# Nanobody substitutions against an ABC-type transport auxiliary lipoprotein component

Target, an ABC-type transport auxiliary lipoprotein component domain-containing protein from Alphaproteobacteria (possibly a single domain): MVSTFSVRSLTLMAYIFVFPLQGCLLSTEPAPEDRYYRLQILNNPTPLPIPKFQGIIEVERFVADGVTAGRPIVYSEVNTPNQLKEYHYHFWTEPPTIMLRDQLVSFLRHANIASSVVTPEMRVRSDFSLTGKIYRLERVLGKSSFAIIEMELSLRRPETGELILLRNYSHKGPSNNKGVAGAVSSLKNALSTIYSEFLKDLLEQKL

Starting nanobody (VHH): DVQLVESGGGLVQPGGSLRLSCAASESIDKFYLMAWYRQGPGEQRELVAVITTAGSQAYADSVKGRFTISRDNAKNMVYLLMSNLRPEDTAVYYCNRFGDGPWGQGTQVTVSS

Predicted complex (target, then binder):
Amino acid sequence: MVSTFSVRSLTLMAYIFVFPLQGCLLSTEPAPEDRYYRLQILNNPTPLPIPKFQGIIEVERFVADGVTAGRPIVYSEVNTPNQLKEYHYHFWTEPPTIMLRDQLVSFLRHANIASSVVTPEMRVRSDFSLTGKIYRLERVLGKSSFAIIEMELSLRRPETGELILLRNYSHKGPSNNKGVAGAVSSLKNALSTIYSEFLKDLLEQKL
Amino acid sequence: DVQLVESGGGLVQPGGSLRLSCAASESIDKFYLMAWYRQGPGEQRELVAVITTAGSQAYADSVKGRFTISRDNAKNMVYLLMSNLRPEDTAVYYCNRFGDGPWGQGTQVTVSS
């Protein structure tokens, strides 16, 4: 009778001791899911019936410095504007230097801006060289959060070195809602605006 | 915003001719494409002709060989010479920067016996 009682008491104490540890393990949260974002322009331009540029425009891979060139989506805070941070679980599907360049290629092809719009990978001799530099592609956190693109776009004749167009573009939009997905939506609209302005600038050039 | 004012429309018999004019409020030198459109009763506005700064032209199939677009950059004018007019050419005709900017009032062309 006594030994049976002692074994039951020891079993109860071991069960109680183990039970709190199991409770702690069950309360751990899983790691956040990685999310990959496209930045795709939805508003295609009306095609020109006659191309502005007779010949081939080659759109080179864009350049960017530091973390802006990486696939992690970047942000800054309004009070520390010179400090860039990366989101841990939010990425572009491609490096911005390729992703933004490919969107411009698609946009200019829909516009029928030239006889052809190509990339260096296609290994076609070109009559015009289009280059770009991304200065900012980020969310800015603050009381009124926003997303911003700042970039430079240029067009030149590679054979002569003639500069046809060089201009800086900057557009921002609100990003207070839906976190990173809302910021990506705002960046999409900013990019569409920049490329529409660039198209207009191209059409105004005297050749 | 550039203002575009169309004129030169009217009533004309089949086989007749008209010359439409478009006066711009500022220089058109920088506008790569200038265009004429038309809109018939109950129809969508359709592209009729375009002209580049260098004078290259394109036409809708329905008007090829009968219509001629021209531009005078010095006078800030765009023209549409319409020849061998048909009843189906009856429409309000509009000048525009290829869909960019505001539309004018247009000029009515009526081709009828």

The site comprised a proline-rich target loop, Thr46 to Gln54, and the helix residues Leu203 and Glu204. Numbering is sequential along each chain, without an antibody scheme. All structures were computed, and all outcomes were predicted from their interfaces rather than measured. Each mutant was made from and compared with the best design so far, called the template.

## Y32F+Q57T

Y32F+Q57T was predicted to be severely damaging. In the template, binder Tyr32 (CDR1) hydrogen-bonded to the backbone of target Ile50 and Pro51 and packed against Pro51, Lys52 and Leu203. Binder Gln57 (CDR2) only grazed Ile50. The mutant could not be placed reliably, and the pairing left the cause open.

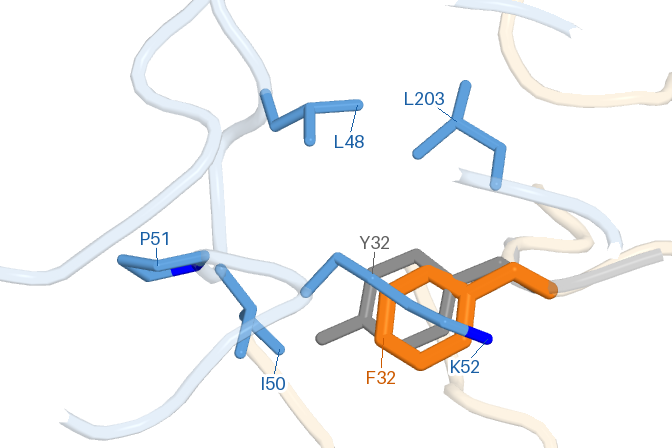
Y32F overlaid on the template's pose near target Ile50, Pro51, Lys52 and Leu203, with the old side chain gray, the new one orange and target residues blue. Here and below, any dashes link polar atoms that lie close in one sampled model; a bond that most other predictions lack is treated as absent in the text.

## S56G+F98S

S56G+F98S was expected to hurt badly. Binder Ser56 (CDR2) had hardly reached target Ile50, whereas Phe98 (CDR3) had covered target Thr46, Leu48 and Pro49. No dependable pose emerged. Losing the ring's nonpolar surface was a plausible cause, though the glycine may have contributed.

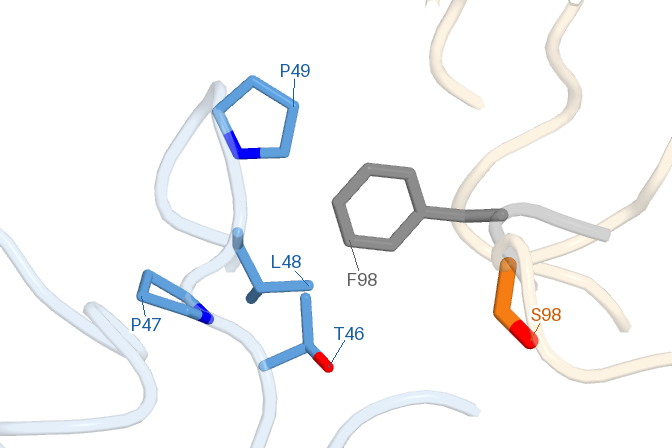
F98S overlaid on the template's pose beside target Thr46, Pro47, Leu48 and Pro49.

## L33M+R97Q

For L33M+R97Q, the prediction was heavily damaging. Binder Leu33 (CDR1) had rested on target Pro49, and Arg97 (CDR3) had sat near the like-charged target Lys200. Glutamine removed a potentially repulsive charge, yet with the flexible methionine alongside it, the binding position became uncertain.

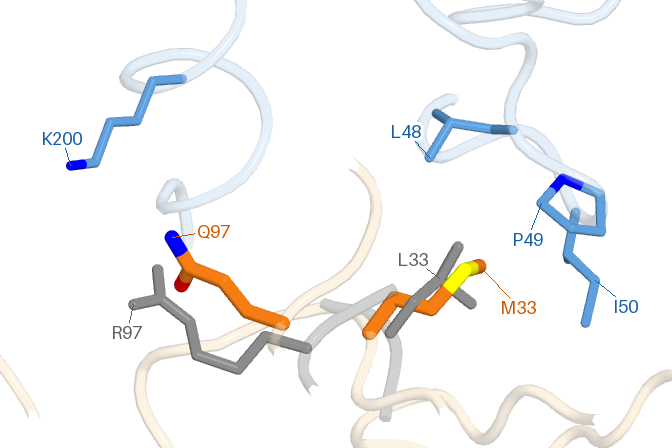
L33M+R97Q with target Leu48, Pro49, Ile50 and Lys200.

## T52K+R97Y

T52K+R97Y was predicted to hurt greatly. A long, charged lysine replaced binder Thr52 (CDR2), which had packed against target Ile50, while tyrosine removed the binder charge near target Lys200. Without a trustworthy pose, neither substitution could be singled out.

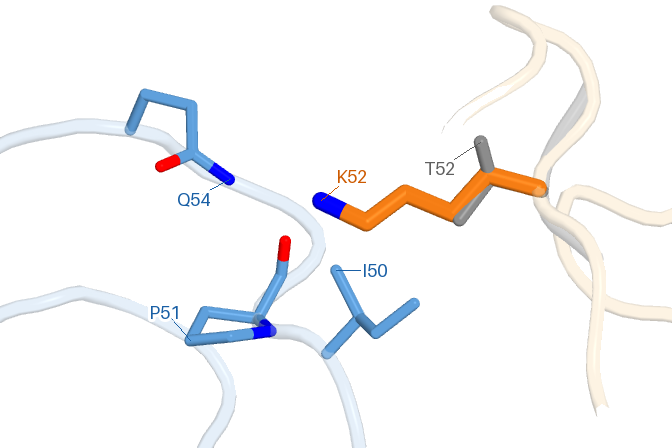
T52K overlaid on the template's pose near target Ile50, Pro51 and Gln54.

## K30A+S56I

K30A+S56I was expected to hurt. Binder residue 30 (CDR1) only brushed target Leu203 and Glu204, whether lysine or alanine, while binder Ile56 gained packing against target Ile50. These contacts did not explain the decline, although losing a positive charge near Glu204 might have mattered.

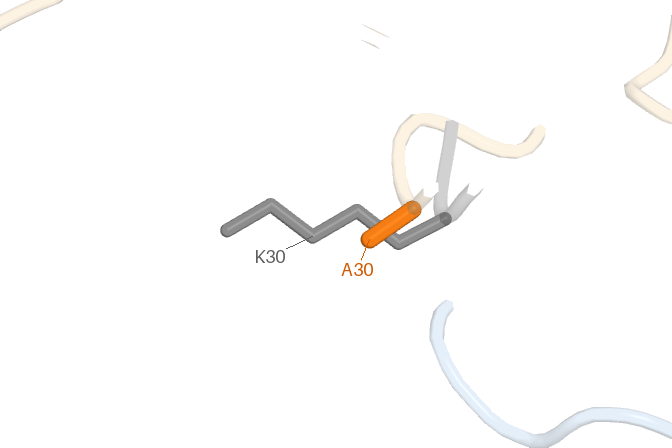
K30A, with no target residue close enough to be drawn.

## Y32F

Y32F alone was predicted to be very damaging. The mutant had no reliable pose, although it lacked only a hydroxyl. This suggested that the starting design leaned on binder Tyr32's hydrogen bonds to the target backbone at Ile50 and Pro51.

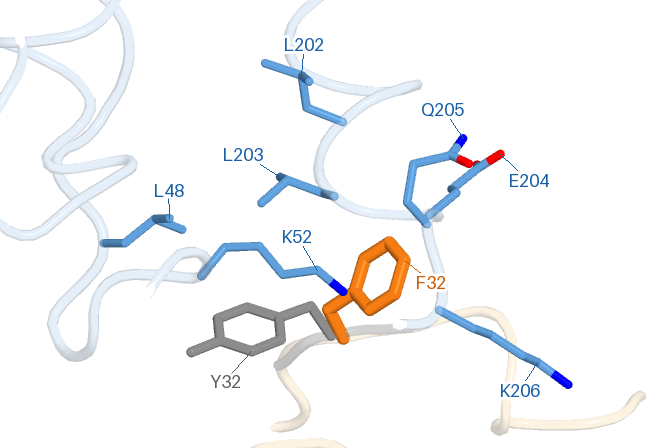
Y32F overlaid on the template's pose with target Leu48, Lys52 and Leu202 through Lys206.

## V50Y+R97Y

V50Y+R97Y was expected to do considerable harm. Binder Val50 (CDR2) had lain against target Pro49, where a tyrosine may have been too bulky. The mutant could not be positioned with confidence, however, and the loss of binder Arg97 was an equally possible cause.

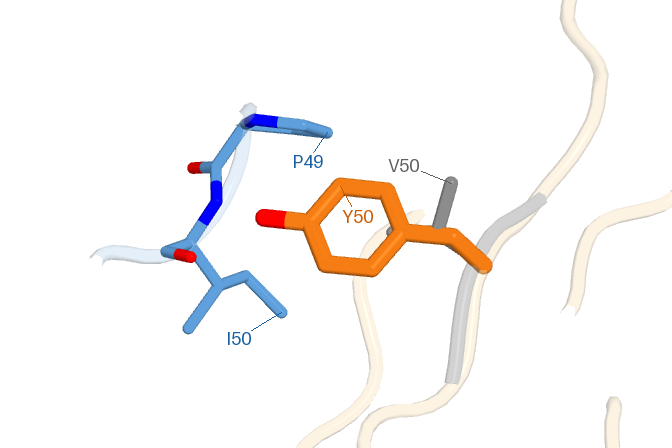
V50Y overlaid on the template's pose beside target Pro49 and Ile50.

## V50L+D100N

V50L+D100N was predicted to be strongly damaging. Leucine lengthened the binder side chain facing target Pro49, and asparagine neutralized binder Asp100 (CDR3), which had skimmed target Lys200. The pose was unresolved, and either crowding or a lost charge attraction could have been responsible.

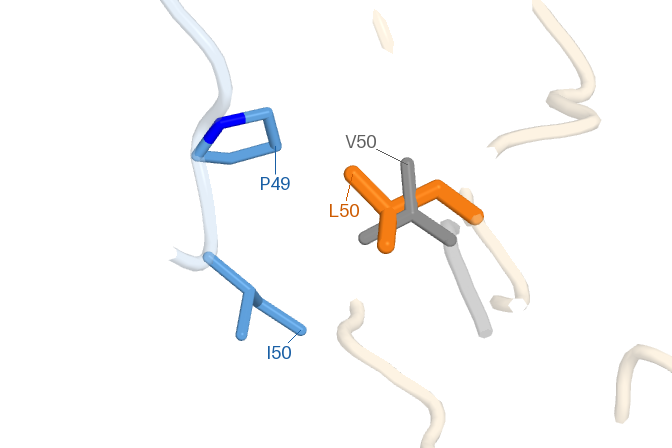
V50L beside target Pro49 and Ile50.

## L33I

L33I was expected to hurt. Binder Ile33 still packed against target Pro49, as leucine had, so the contacts offered no clear explanation. Branching closer to the backbone may have fitted the proline ring less well.

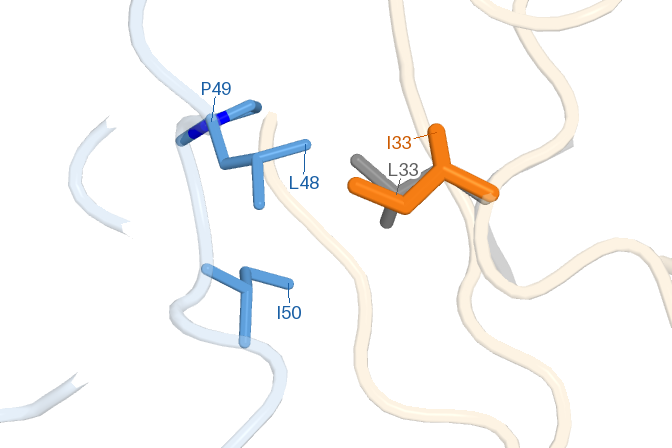
L33I near target Leu48, Pro49 and Ile50.

## S56R

S56R was predicted to be advantageous. Where binder Ser56 had scarcely met target Ile50, arginine packed against it, presumably using the nonpolar stretch of its long side chain. Isoleucine had also reached Ile50, but its pairing with K30A prevented a clean comparison. This mutant became the template.

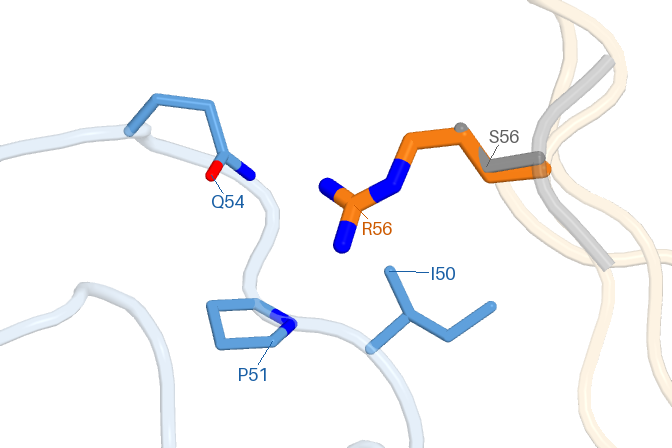
S56R near target Ile50, Pro51 and Gln54.

## Y32D

Y32D was expected to hurt severely. In the template, binder Tyr32 bonded to the backbone of target Ile50 and Pro51 and packed against Lys52 and Leu203. The mutant yielded no credible pose. Short, charged aspartate probably supplied neither the reach nor the packing surface.

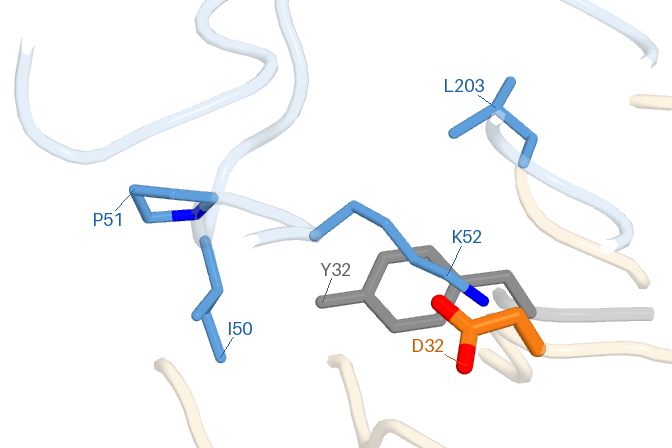
Y32D near target Ile50, Pro51, Lys52 and Leu203.

## F31I+Q57T

F31I+Q57T was expected to help. Binder residue 31 (CDR1) made no consistent target contact before or after, and Thr57 grazed target Ile50 as glutamine had. The gains lay elsewhere: binder Tyr32 added a hydrogen bond to the target Lys52 backbone, Leu33 packed against target Pro49, and Val50 against target Ile50. The effect therefore seemed indirect, perhaps a resettling of the binder's loops. Both substitutions were carried forward, with neither credited alone.

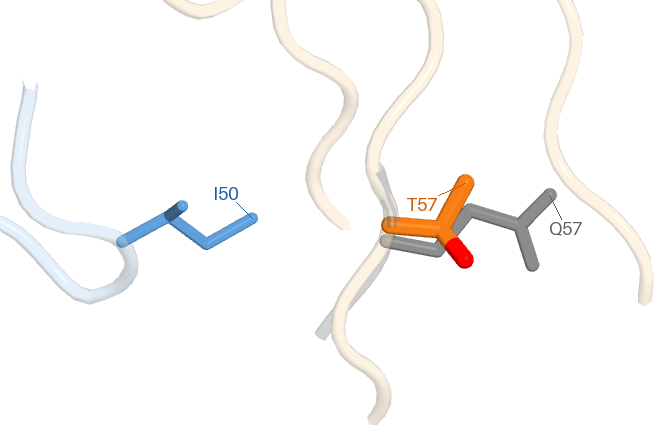
Q57T beside target Ile50.

## Y32W

Y32W was predicted to be damaging. Binder Trp32 packed more broadly, across target Leu48, Ile50, Pro51, Lys52 and Leu203, and binder Phe98 gained contact with target Pro47. However, the hydrogen bonds to the backbone of Ile50, Pro51 and Lys52 disappeared. The larger ring apparently did not compensate, and may have fitted awkwardly.

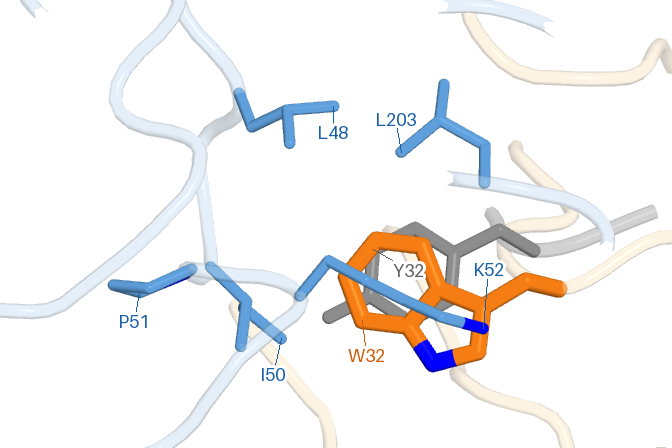
Y32W among target Leu48, Ile50, Pro51, Lys52 and Leu203.

## T52S+A58K

The prediction for T52S+A58K was advantageous. Binder Ser52 gave up threonine's contact with target Ile50, while Lys58 (CDR2) spanned target Pro49 and Ile50, where alanine had met only Ile50. Binder Leu33 also reached Ile50, and Arg56 gained a hydrogen bond to the target Pro51 backbone and packing against Gln54. The smaller serine may have let its neighbors close in, but the two effects were not separated. Both substitutions entered the template.

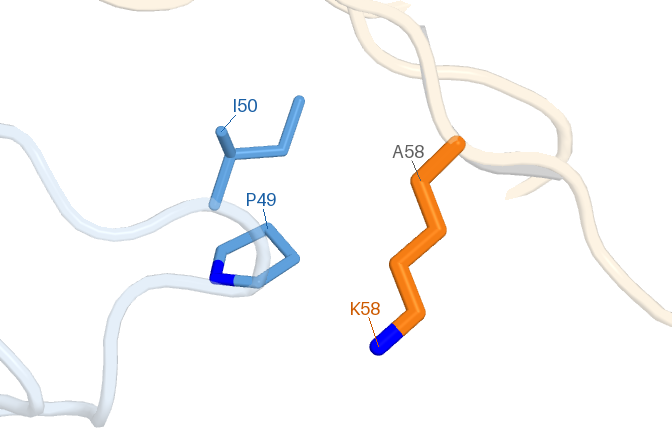
A58K beside target Pro49 and Ile50.

## K30G+R56Y

K30G+R56Y was expected to hurt substantially. Binder Lys30 packed against target Glu204 in this template, and glycine lost that contact. Binder Tyr56 kept target Ile50 but lost arginine's packing against Gln54 and its bond to the Pro51 backbone. Binder Tyr32 also lost its bond to the target Lys52 backbone. Either substitution, or both, could have driven the decline.

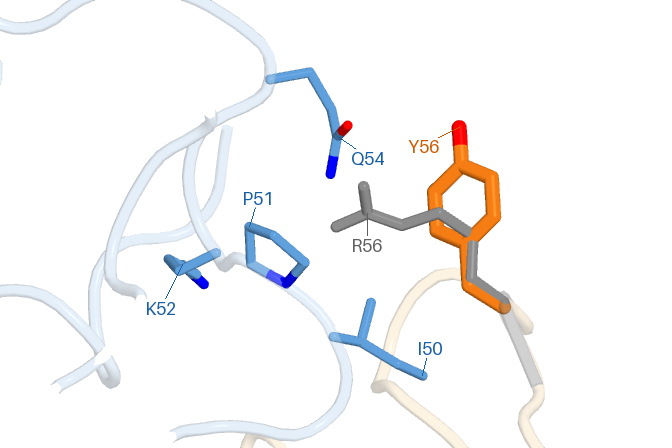
R56Y near target Ile50, Pro51, Lys52 and Gln54.

## Y32F on the current template

Here Y32F was predicted to be tolerated, with essentially no change. Binder Phe32 lost the backbone hydrogen bonds and the contact with target Leu48, but packed against Ile50, Pro51, Lys52 and Leu203. Given its effect on the starting design, the intervening substitutions had probably made the pose less dependent on the hydroxyl. The template kept tyrosine.

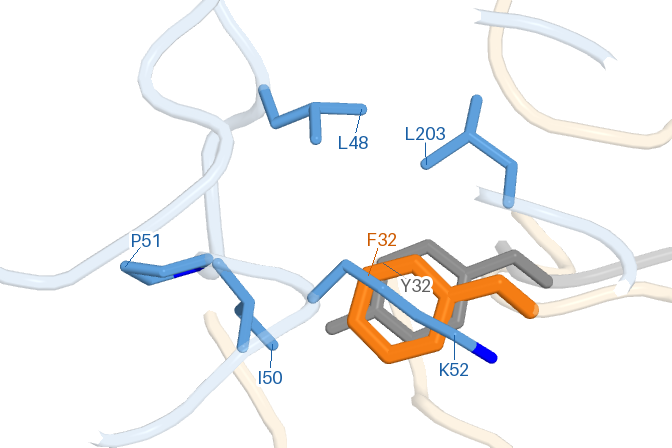
Y32F among target Leu48, Ile50, Pro51, Lys52 and Leu203.

## The final design

The best design carried F31I+T52S+S56R+Q57T+A58K. It was predicted to be far better than the start, with a confidently modelled interface.

Final sequence: DVQLVESGGGLVQPGGSLRLSCAASESIDKIYLMAWYRQGPGEQRELVAVISTAGRTKYADSVKGRFTISRDNAKNMVYLLMSNLRPEDTAVYYCNRFGDGPWGQGTQVTVSS

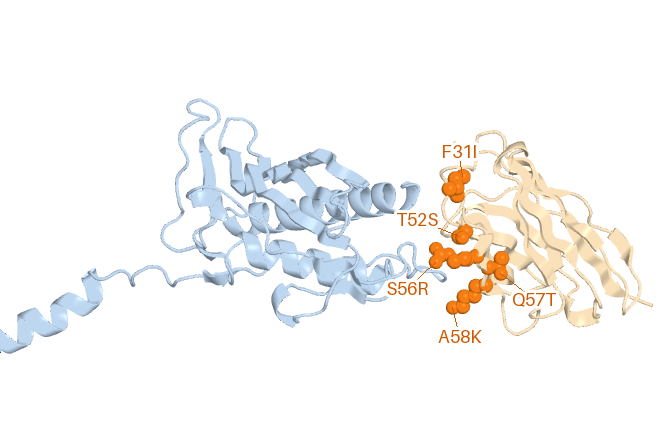
The final complex, with the target pale blue, the binder pale orange and side chains that differ from the start as orange spheres.

## What this target wants from a binder

The predictions favored nonpolar cover over target Pro49 and Ile50, together with hydrogen bonds to the adjoining backbone. Binder Leu33, Val50 and the long side chain of Lys58 covered both residues, while Phe98 lay against Thr46 and Pro49. At binder position 56, they favored arginine, which combined packing against Ile50 and Gln54 with a bond to the Pro51 backbone. Binder Lys30 supplied the contact with target Glu204.

Binder position 32 bridged the target's loop and Leu203, and called for an aromatic ring of tyrosine's size. Tyrosine was the safest choice, since phenylalanine matched it only on the improved template.

The predictions argued against aspartate or tryptophan at binder position 32 and isoleucine at 33. Enlarging Val50, shrinking Lys30 or Phe98, placing lysine at 52, and neutralizing Arg97 or Asp100 also fared poorly, but only in paired substitutions, so those cautions were less certain.